Student: The target is a CdiI immunity protein domain-containing protein from Gammaproteobacteria: MREELVSYLAGLSDSDYQFRAWVERSSPNLAYDELDYTIHFLYDDTGLAENAYTWIGLVLKNDQEARAIEDVVQAIDALFDKYGPDLSDKEYLEKEEWARIVCVSKDALKVLLHGK

The starting design is a 93-residue minibinder: SRLSSAETKAIRDAMIATRQALMAALKDNPGDHDLVRESLAEYKAAIKKVLAYLDESPDLNDPKDAIYVAKAKGFHTKLLDYLEEQSEIALAN

In silico complex, binder last:
């Protein structure tokens, strides 16, 4: 459970992986992936995007981890509010605001890995 | 494509609400074993409804959507197994 969240945050924090897995698709060693799988996990499967605090004691350990996830979600929300939800993965990666998603995801990943 | 249907939302909202109730019971009333047991049962039932929905999903007809459905099933199955295991440990102690 927690390993899945860590894996999705690692993907959001790694610009080279995002390009190779979501855009280029020429590496035979990479399993098929899309940005939409991460979005489904955060917004649909777990509801972390709606209320991360309900996961404290299960997937998340404390308020600091829940706040880190909220910051990731807020950055994603800001991107989708500005550009709409229907761009391709390549088009989202090209937006200046995507760098913020990468940055806050790196910070969230550090918080979760430190709390291990 | 980022948003789920109204049906999926209702099932997801029930899962979130039952998780919230369980966490509140554990935080505010940990010694009320009947409340904790009932809240845990309700949350497990909500997860089982999500799993049943995923088994019947029309998304299984598209290979890329089937990958998503498999990921979602894997997560919810692990969560259900964890909660079943925690129930057994609590009863044994």
């Amino acid at each position: 459970m927690r390993e899945e969240l860590v894996s999705y945050l690692a993907g959001l924090s790694d610009s080279d992986y995002q390009f190779r897995a979501w855009v280029e698709r020429s590496s035979p060693n990479l399993a098929y992936d899309e940005l939409d799988y991460t979005i489904h996990f955060l917004y649909d499967d777990t509801g972390l995007a709606e209320n991360a605090y309900t996961w404290i004691g299960l997937v998340l350990k404390n308020d600091q981890e829940a706040r880190a996830i909220e910051d990731v979600v807020q950055a994603i929300d800001a991107l989708f509010d500005k550009y709409g939800p229907d761009l391709s993965d390549k088009e989202y990666l090209e937006k200046e605001e995507w760098a913020r998603i990468v940055c806050v995801s790196k910070d969230a990943l550090k918080v979760l890995l430190h709390g291990k | 494509s980022r948003l789920s249907s109204a049906e999926t939302k209702a099932i997801r909202d029930a899962m979130i609400a039952t998780r919230q109730a369980l966490m509140a019971a554990l935080k505010d009333n940990p010694g009320d074993h009947d409340l904790v047991r009932e809240s845990l049962a309700e949350y497990k039932a909500a997860i089982k409804k999500v799993l049943a929905y995923l088994d019947e999903s029309p998304d299984l007809n598209d290979p890329k959507d089937a990958i998503y459905v498999a990921k979602a099933k894997g997560f919810h199955t692990k969560l259900l197994d964890y909660l079943e295991e925690q129930s057994e440990i609590a009863l044994a102690n």

Where do they meet?

Tutor: Mainly along the binder's first and third helices. The target offers acidic residues, including Glu4, Asp44 and Asp45, the rings of Tyr32, Tyr37 and His40, and nonpolar surface at Met1, Phe41, Trp55 and Leu58. Every structure here is modelled, and every verdict on binding is predicted from that model, not measured.

Student: What does arginine 19 to lysine do?

Tutor: Arg19, in the binder's first helix, hydrogen-bonds to target Thr54 and the Thr46 backbone, and rests against Thr54, Trp55 and Leu58. Predicted binding is weaker with lysine. It retains Thr54 and Trp55 but misses Thr46, perhaps because one amine cannot replace arginine's broad, hydrogen-bonding guanidinium group.

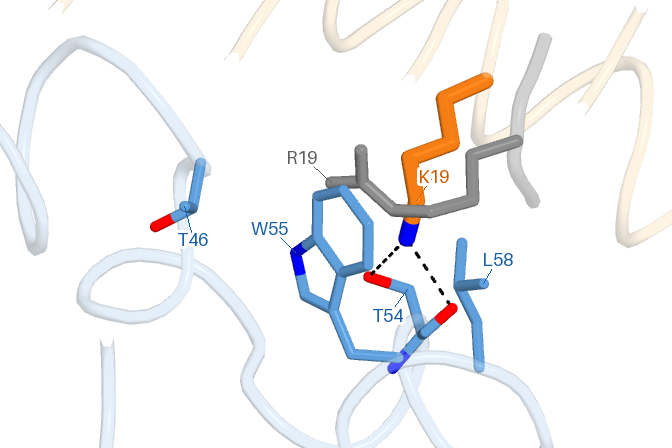
Arginine 19 to lysine, with the old side chain gray, the new one orange, and target Thr46, Thr54, Trp55 and Leu58 blue. Here and below, any dashes link polar atoms that lie close in one sampled model; the description keeps to bonds found in a majority of the models.

Student: And lysine 64 to methionine?

Tutor: This third-helix lysine lies against target Tyr32, and its backbone hydrogen-bonds to Tyr37. The mutant comes out behind in the prediction. The binder shifts and methionine meets target Arg20 instead, suggesting that lysine helps position this helix.

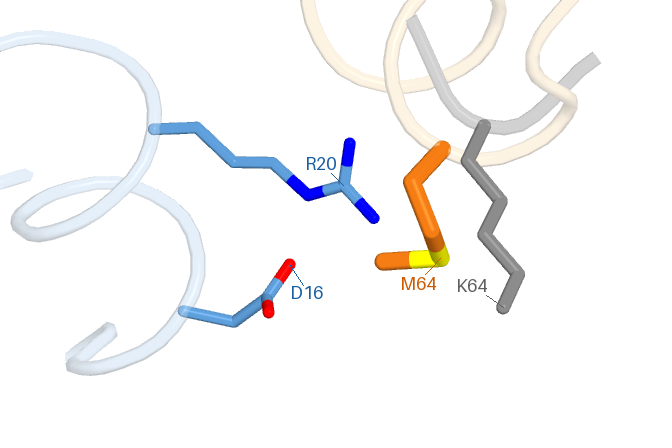
Lysine 64 to methionine near target Asp16 and Arg20, with the old binder overlaid on the new pose.

Student: What about tyrosine 82 to leucine?

Tutor: Farther along that helix, Tyr82 touches target Met1 and Leu58. The modelled interface deteriorates. Leucine keeps only Met1, probably lacking the ring's reach.

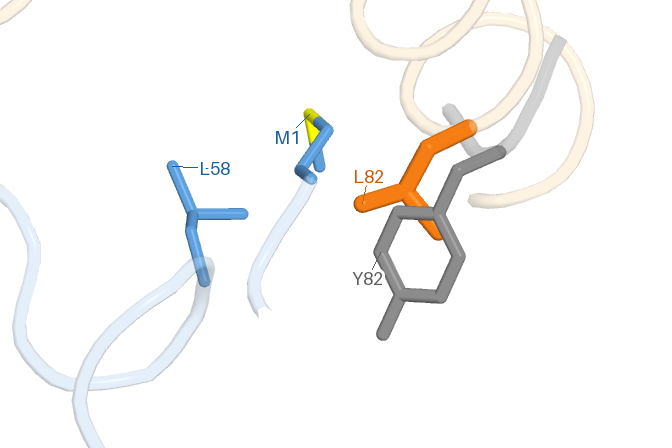
Tyrosine 82 to leucine beside target Met1 and Leu58.

Student: How does leucine 3 to tyrosine fare?

Tutor: Leu3, in the binder's opening loop, has no consistent target contact. Predicted binding is stronger, so this mutant becomes the parent sequence, the baseline for further substitutions. Tyr3 settles against target Asp44, while binder Arg19 trades its Thr54 hydrogen bond for one to the target's Asp45 backbone. Both changes may contribute.

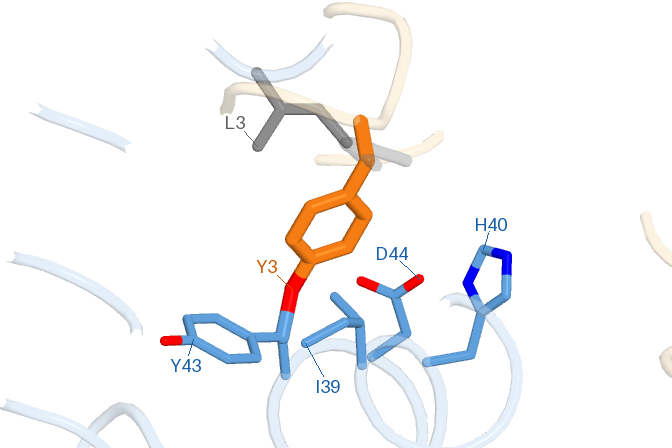
Leucine 3 to tyrosine near target Ile39, His40, Tyr43 and Asp44.

Student: What happens with arginine 19 to asparagine?

Tutor: Arg19 now bonds to the backbone of target Asp45 and Thr46 and leans on Thr46 and Trp55. The mutant falls far behind in the prediction. Asparagine bonds to target Thr54 and touches Trp55, but seems too short to bridge those backbone groups.

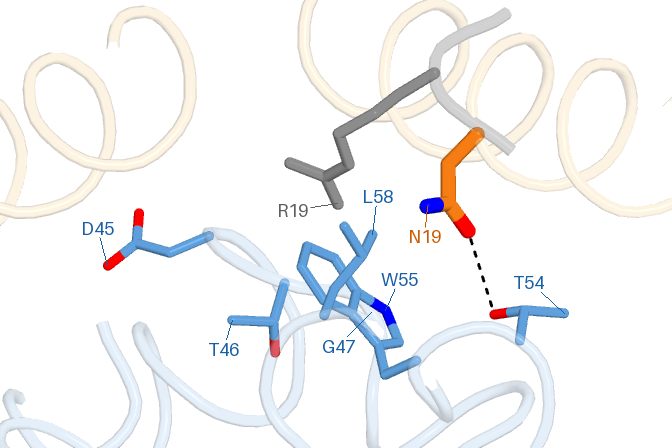
Arginine 19 to asparagine among target Asp45, Thr46, Thr54 and Trp55.

Student: And lysine 78 to arginine?

Tutor: Lys78, in the third helix, pairs with target Glu4 in the starting design but has no stable partner in the parent sequence. The modelled interface improves. Arginine forms a salt bridge with Glu4, plausibly helped by its longer reach, and binder Ser1 gains a hydrogen bond to target Asp44. The parent sequence now carries Tyr3 and Arg78.

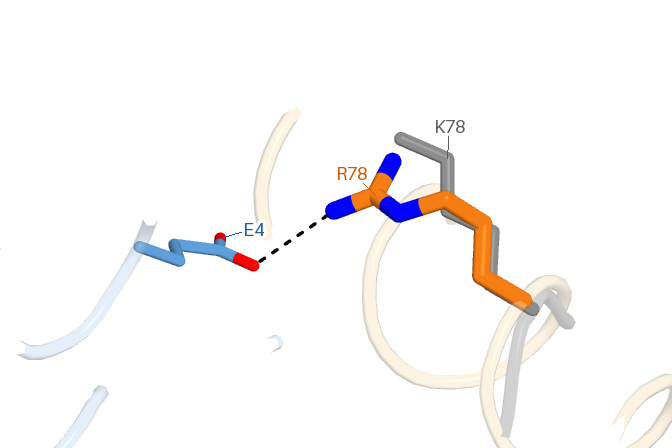
Lysine 78 to arginine beside target Glu4.

Student: What about lysine 44 to arginine?

Tutor: The binder's Lys44 sits in the second helix, without a lasting target contact. Predicted binding is essentially unchanged. Arginine finds no partner either, which likely explains the result, and the substitution is not kept.

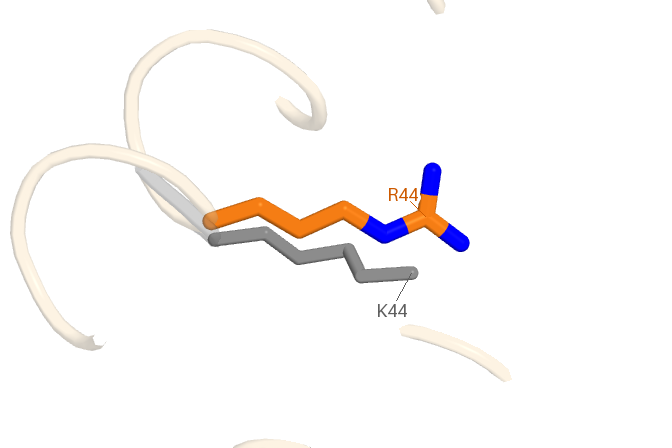
Lysine 44 to arginine, with no target residue near enough to draw.

Student: How about tyrosine 68 to tryptophan?

Tutor: From the third helix, Tyr68 nestles against target Tyr37 and His40 and hydrogen-bonds to Asp45. The modelled interface deteriorates sharply. Tryptophan touches both rings but loses the bond, and binder Arg19 also lets go of the Asp45 backbone. Tyrosine's hydroxyl appears to supply something a larger ring cannot.

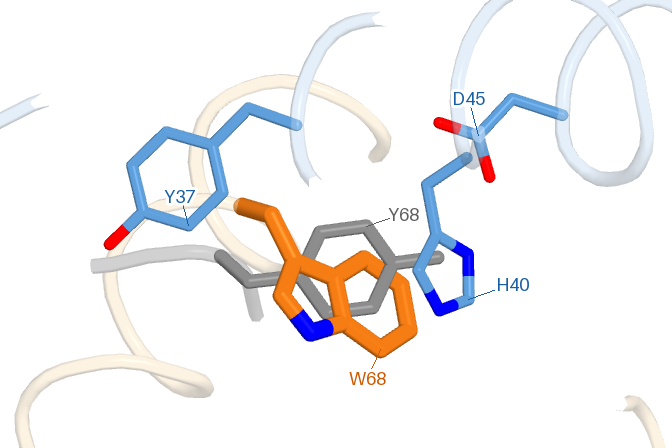
Tyrosine 68 to tryptophan beside target Tyr37, His40 and Asp45.

Student: What does isoleucine 16 to arginine do?

Tutor: Ile16, in the first helix, only grazes target Tyr43, Asp44, Gly47 and Glu50. Predicted binding is much weaker. Arginine bonds to the Tyr43 and Asp44 backbone and contacts Gly47, while binder Ser1 loses its Asp44 bond. These contacts do not readily explain so large a setback.

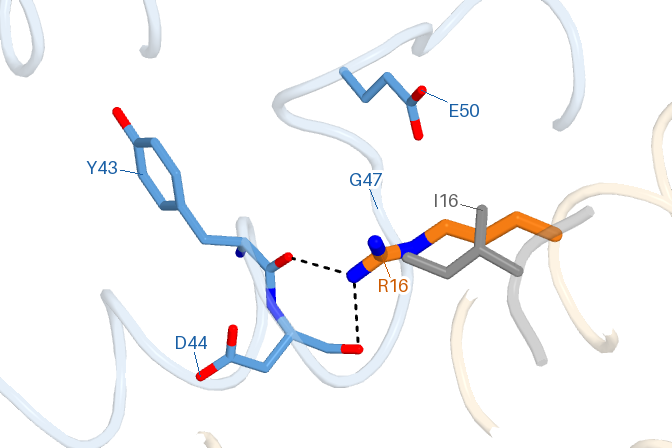
Isoleucine 16 to arginine near target Tyr43, Asp44, Gly47 and Glu50.

Student: And phenylalanine 75 to asparagine?

Tutor: This third-helix ring sits among target Met1, Phe41, Asp45 and Thr46. The prediction puts the mutant far behind. Asparagine keeps Phe41 and Asp45, even hydrogen-bonding to the latter, but loses Met1 and Thr46, and binder Tyr68 loses its own Asp45 bond. A small amide probably fills this largely nonpolar space poorly.

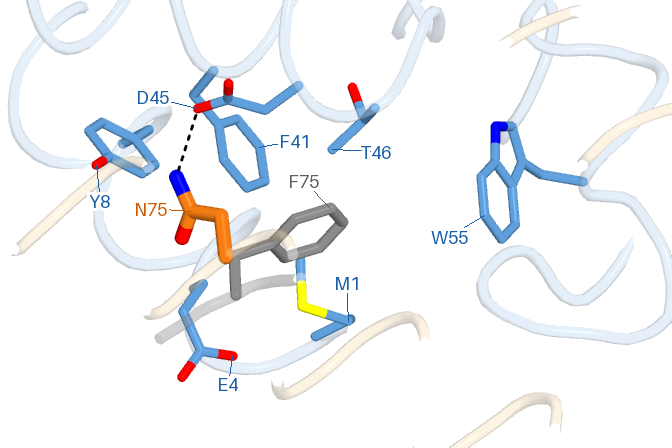
Phenylalanine 75 to asparagine among target Met1, Phe41, Asp45 and Thr46.

Student: What about arginine 19 to tryptophan?

Tutor: In the parent sequence, Arg19 holds the target's Asp45 and Thr46 backbone next to Trp55. Predicted binding is far weaker. The binder moves, with tryptophan bonding to the target's Thr54 backbone and touching Leu58, and binder Arg12 loses its salt bridge to target Asp44. The rigid ring presumably cannot follow arginine's path.

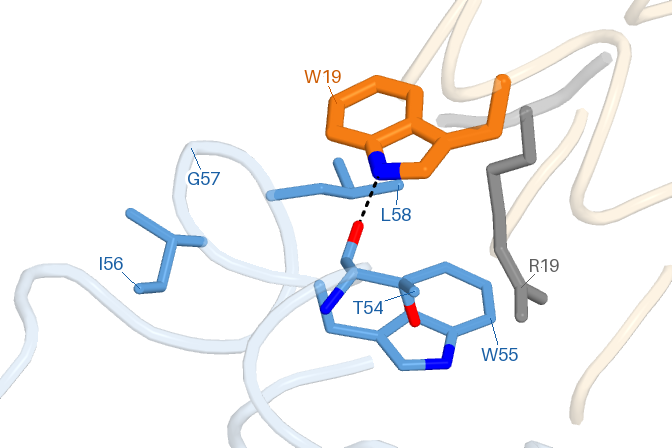
Arginine 19 to tryptophan near target Thr54, Trp55 and Leu58, with the old binder overlaid on the new pose.

Student: And arginine 19 to methionine?

Tutor: The same arginine contacts with target Asp45, Thr46 and Trp55 are involved. The modelled interface deteriorates greatly. Methionine lies against target Thr54 and Trp55, but its side chain donates no hydrogen bonds, so length and flexibility alone seem insufficient.

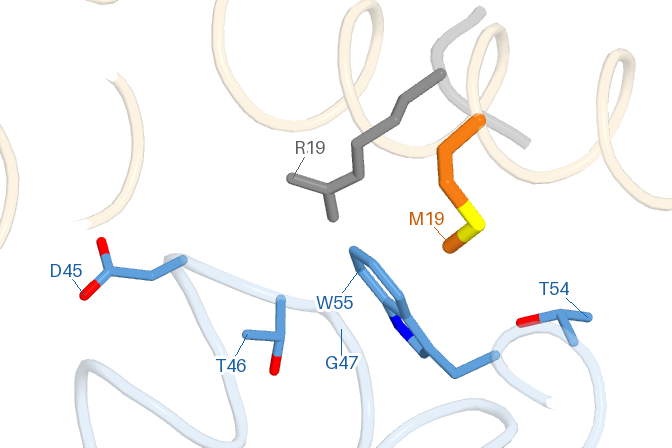
Arginine 19 to methionine among target Asp45, Thr46, Thr54 and Trp55.

Student: How does isoleucine 67 to leucine fare?

Tutor: Ile67, in the third helix, rests on target Tyr32 and Tyr37. This mutant comes out behind in the prediction. Leucine touches both tyrosines too, although binder Ser1 loses its bond to target Asp44. The local contacts leave the cause unclear.

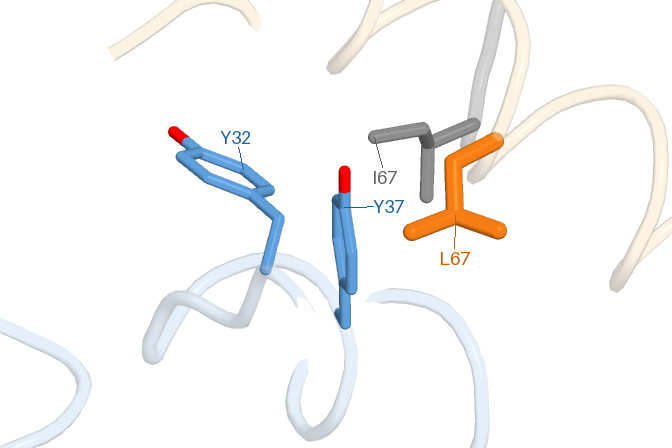
Isoleucine 67 to leucine beside target Tyr32 and Tyr37.

Student: What happens with serine 1 to alanine?

Tutor: At the tip of the opening loop, Ser1 hydrogen-bonds to target Asp44. Predicted binding is weaker. Alanine merely brushes target Asp36, and binder Tyr3 also leaves Asp44, suggesting that serine helps tether the loop.

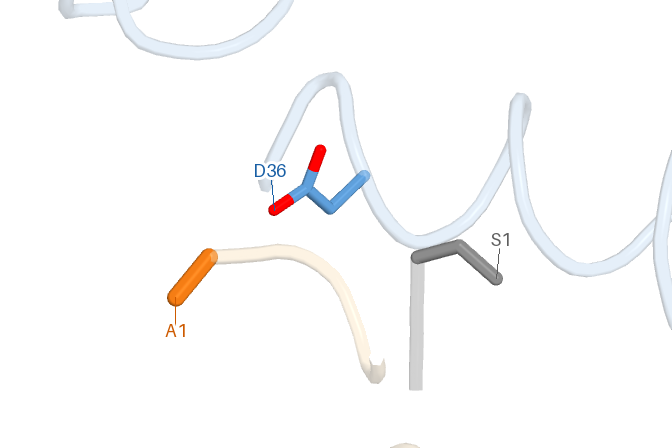
Serine 1 to alanine near target Asp36, with the old binder overlaid on the new pose.

Student: What about arginine 19 to isoleucine?

Tutor: Arg19 again starts out touching target Trp55 and bonded to the Asp45 and Thr46 backbone. Isoleucine comes out far behind in the prediction. It keeps only Trp55, and the binder repositions, probably because a short, branched hydrocarbon cannot anchor that backbone.

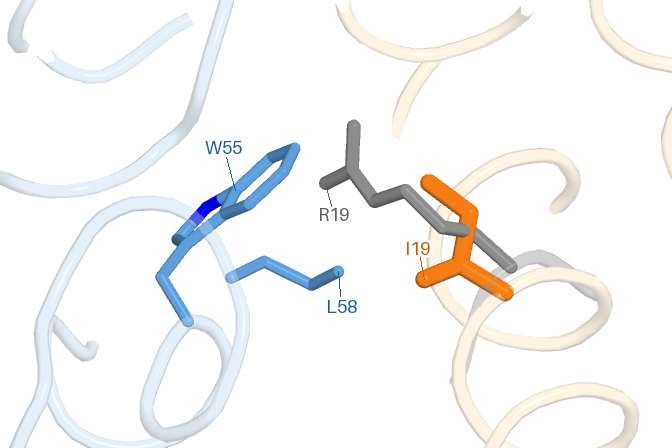
Arginine 19 to isoleucine near target Trp55 and Leu58, with the old binder overlaid on the new pose.

Student: And tyrosine 68 to arginine?

Tutor: Tyr68 contacts target Tyr37 and His40 while bonding to Asp45. With arginine, predicted binding is much weaker. Both ring contacts survive, but the binder shifts and no bond to Asp45 forms despite the opposite charges. As with tryptophan, the likely loss is a precisely placed hydroxyl.

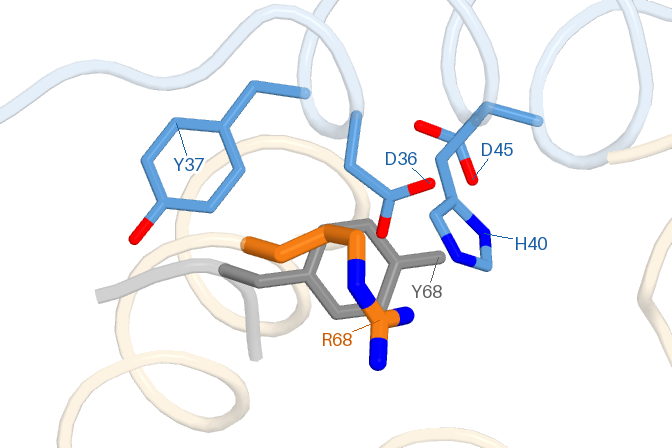
Tyrosine 68 to arginine near target Tyr37, His40 and Asp45, with the old binder overlaid on the new pose.

Student: How about isoleucine 16 to valine?

Tutor: Ile16 lightly skims target Tyr43, Asp44, Gly47 and Glu50. The modelled interface deteriorates markedly. Valine contacts Gly47, while binder Ser1 and Tyr3 both lose Asp44. Since larger and smaller replacements both fare poorly, isoleucine's shape may matter, though its sparse contacts do not show why.

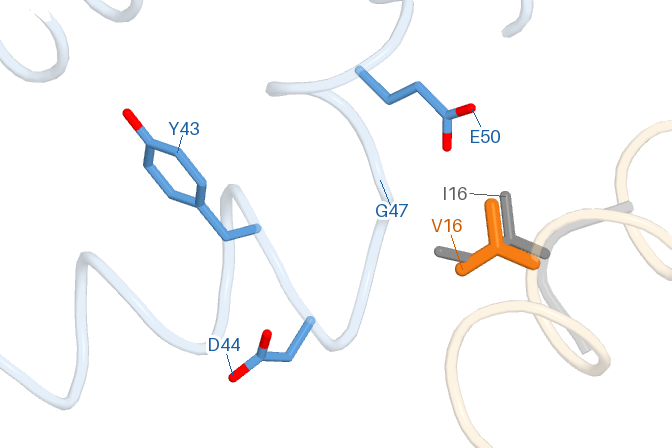
Isoleucine 16 to valine near target Tyr43, Asp44, Gly47 and Glu50.

Student: What does arginine 12 to histidine do?

Tutor: Arg12, in the first helix, lies against target Asp44 and forms a salt bridge with it. Predicted binding is weaker. Histidine hardly reaches Asp44, and is probably too short and too seldom charged to sustain the pairing.

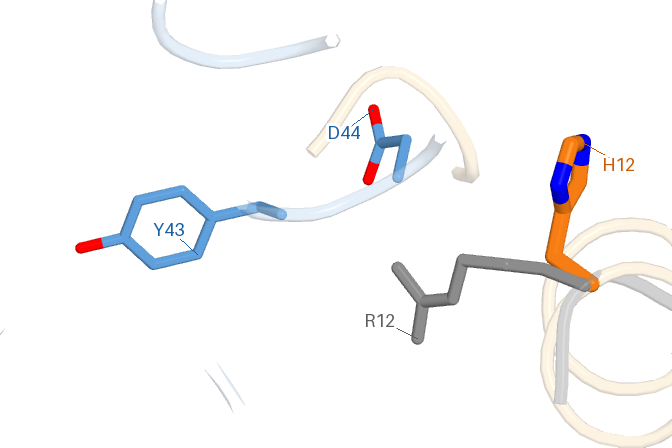
Arginine 12 to histidine beside target Tyr43 and Asp44.

Student: Which design is best overall?

Tutor: The one combining leucine 3 to tyrosine with lysine 78 to arginine. Its predicted binding is far stronger than the starting design's, and its interface is modelled with confidence. Its sequence is: SRYSSAETKAIRDAMIATRQALMAALKDNPGDHDLVRESLAEYKAAIKKVLAYLDESPDLNDPKDAIYVAKAKGFHTRLLDYLEEQSEIALAN

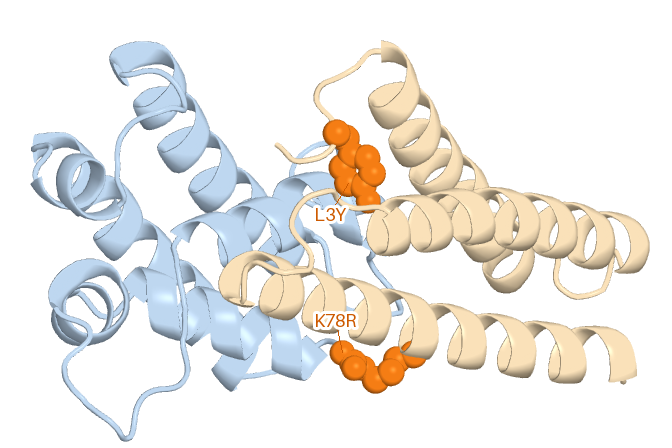
The final complex, with the target pale blue, the binder pale orange, and the substituted Tyr3 and Arg78 as orange spheres.

Student: So what does this target want from a binder?

Tutor: The predictions favor well-placed partners for the target's Asp44, Asp45 and Thr46. On the binder, that means arginine at 19 to bond to their stretch of backbone, tyrosine at 68 to bond to Asp45, and phenylalanine at 75 to fill the space by target Met1 and Phe41. Isoleucine at 16 is also strongly preferred, for less obvious reasons.

Around that core, they favor binder Ser1, Tyr3 and Arg12 gathered at target Asp44, and binder Arg78 paired with target Glu4. The binder's Lys64 and Ile67 suit target Tyr32 and Tyr37, while its Tyr82 reaches target Leu58.

The predictions argue against trading Arg19's hydrogen bonds for nonpolar bulk, removing Tyr68's hydroxyl, or putting a small polar residue at 75. They also caution against assuming that a similar side chain is interchangeable, or that an added hydrogen bond makes up for contacts lost elsewhere.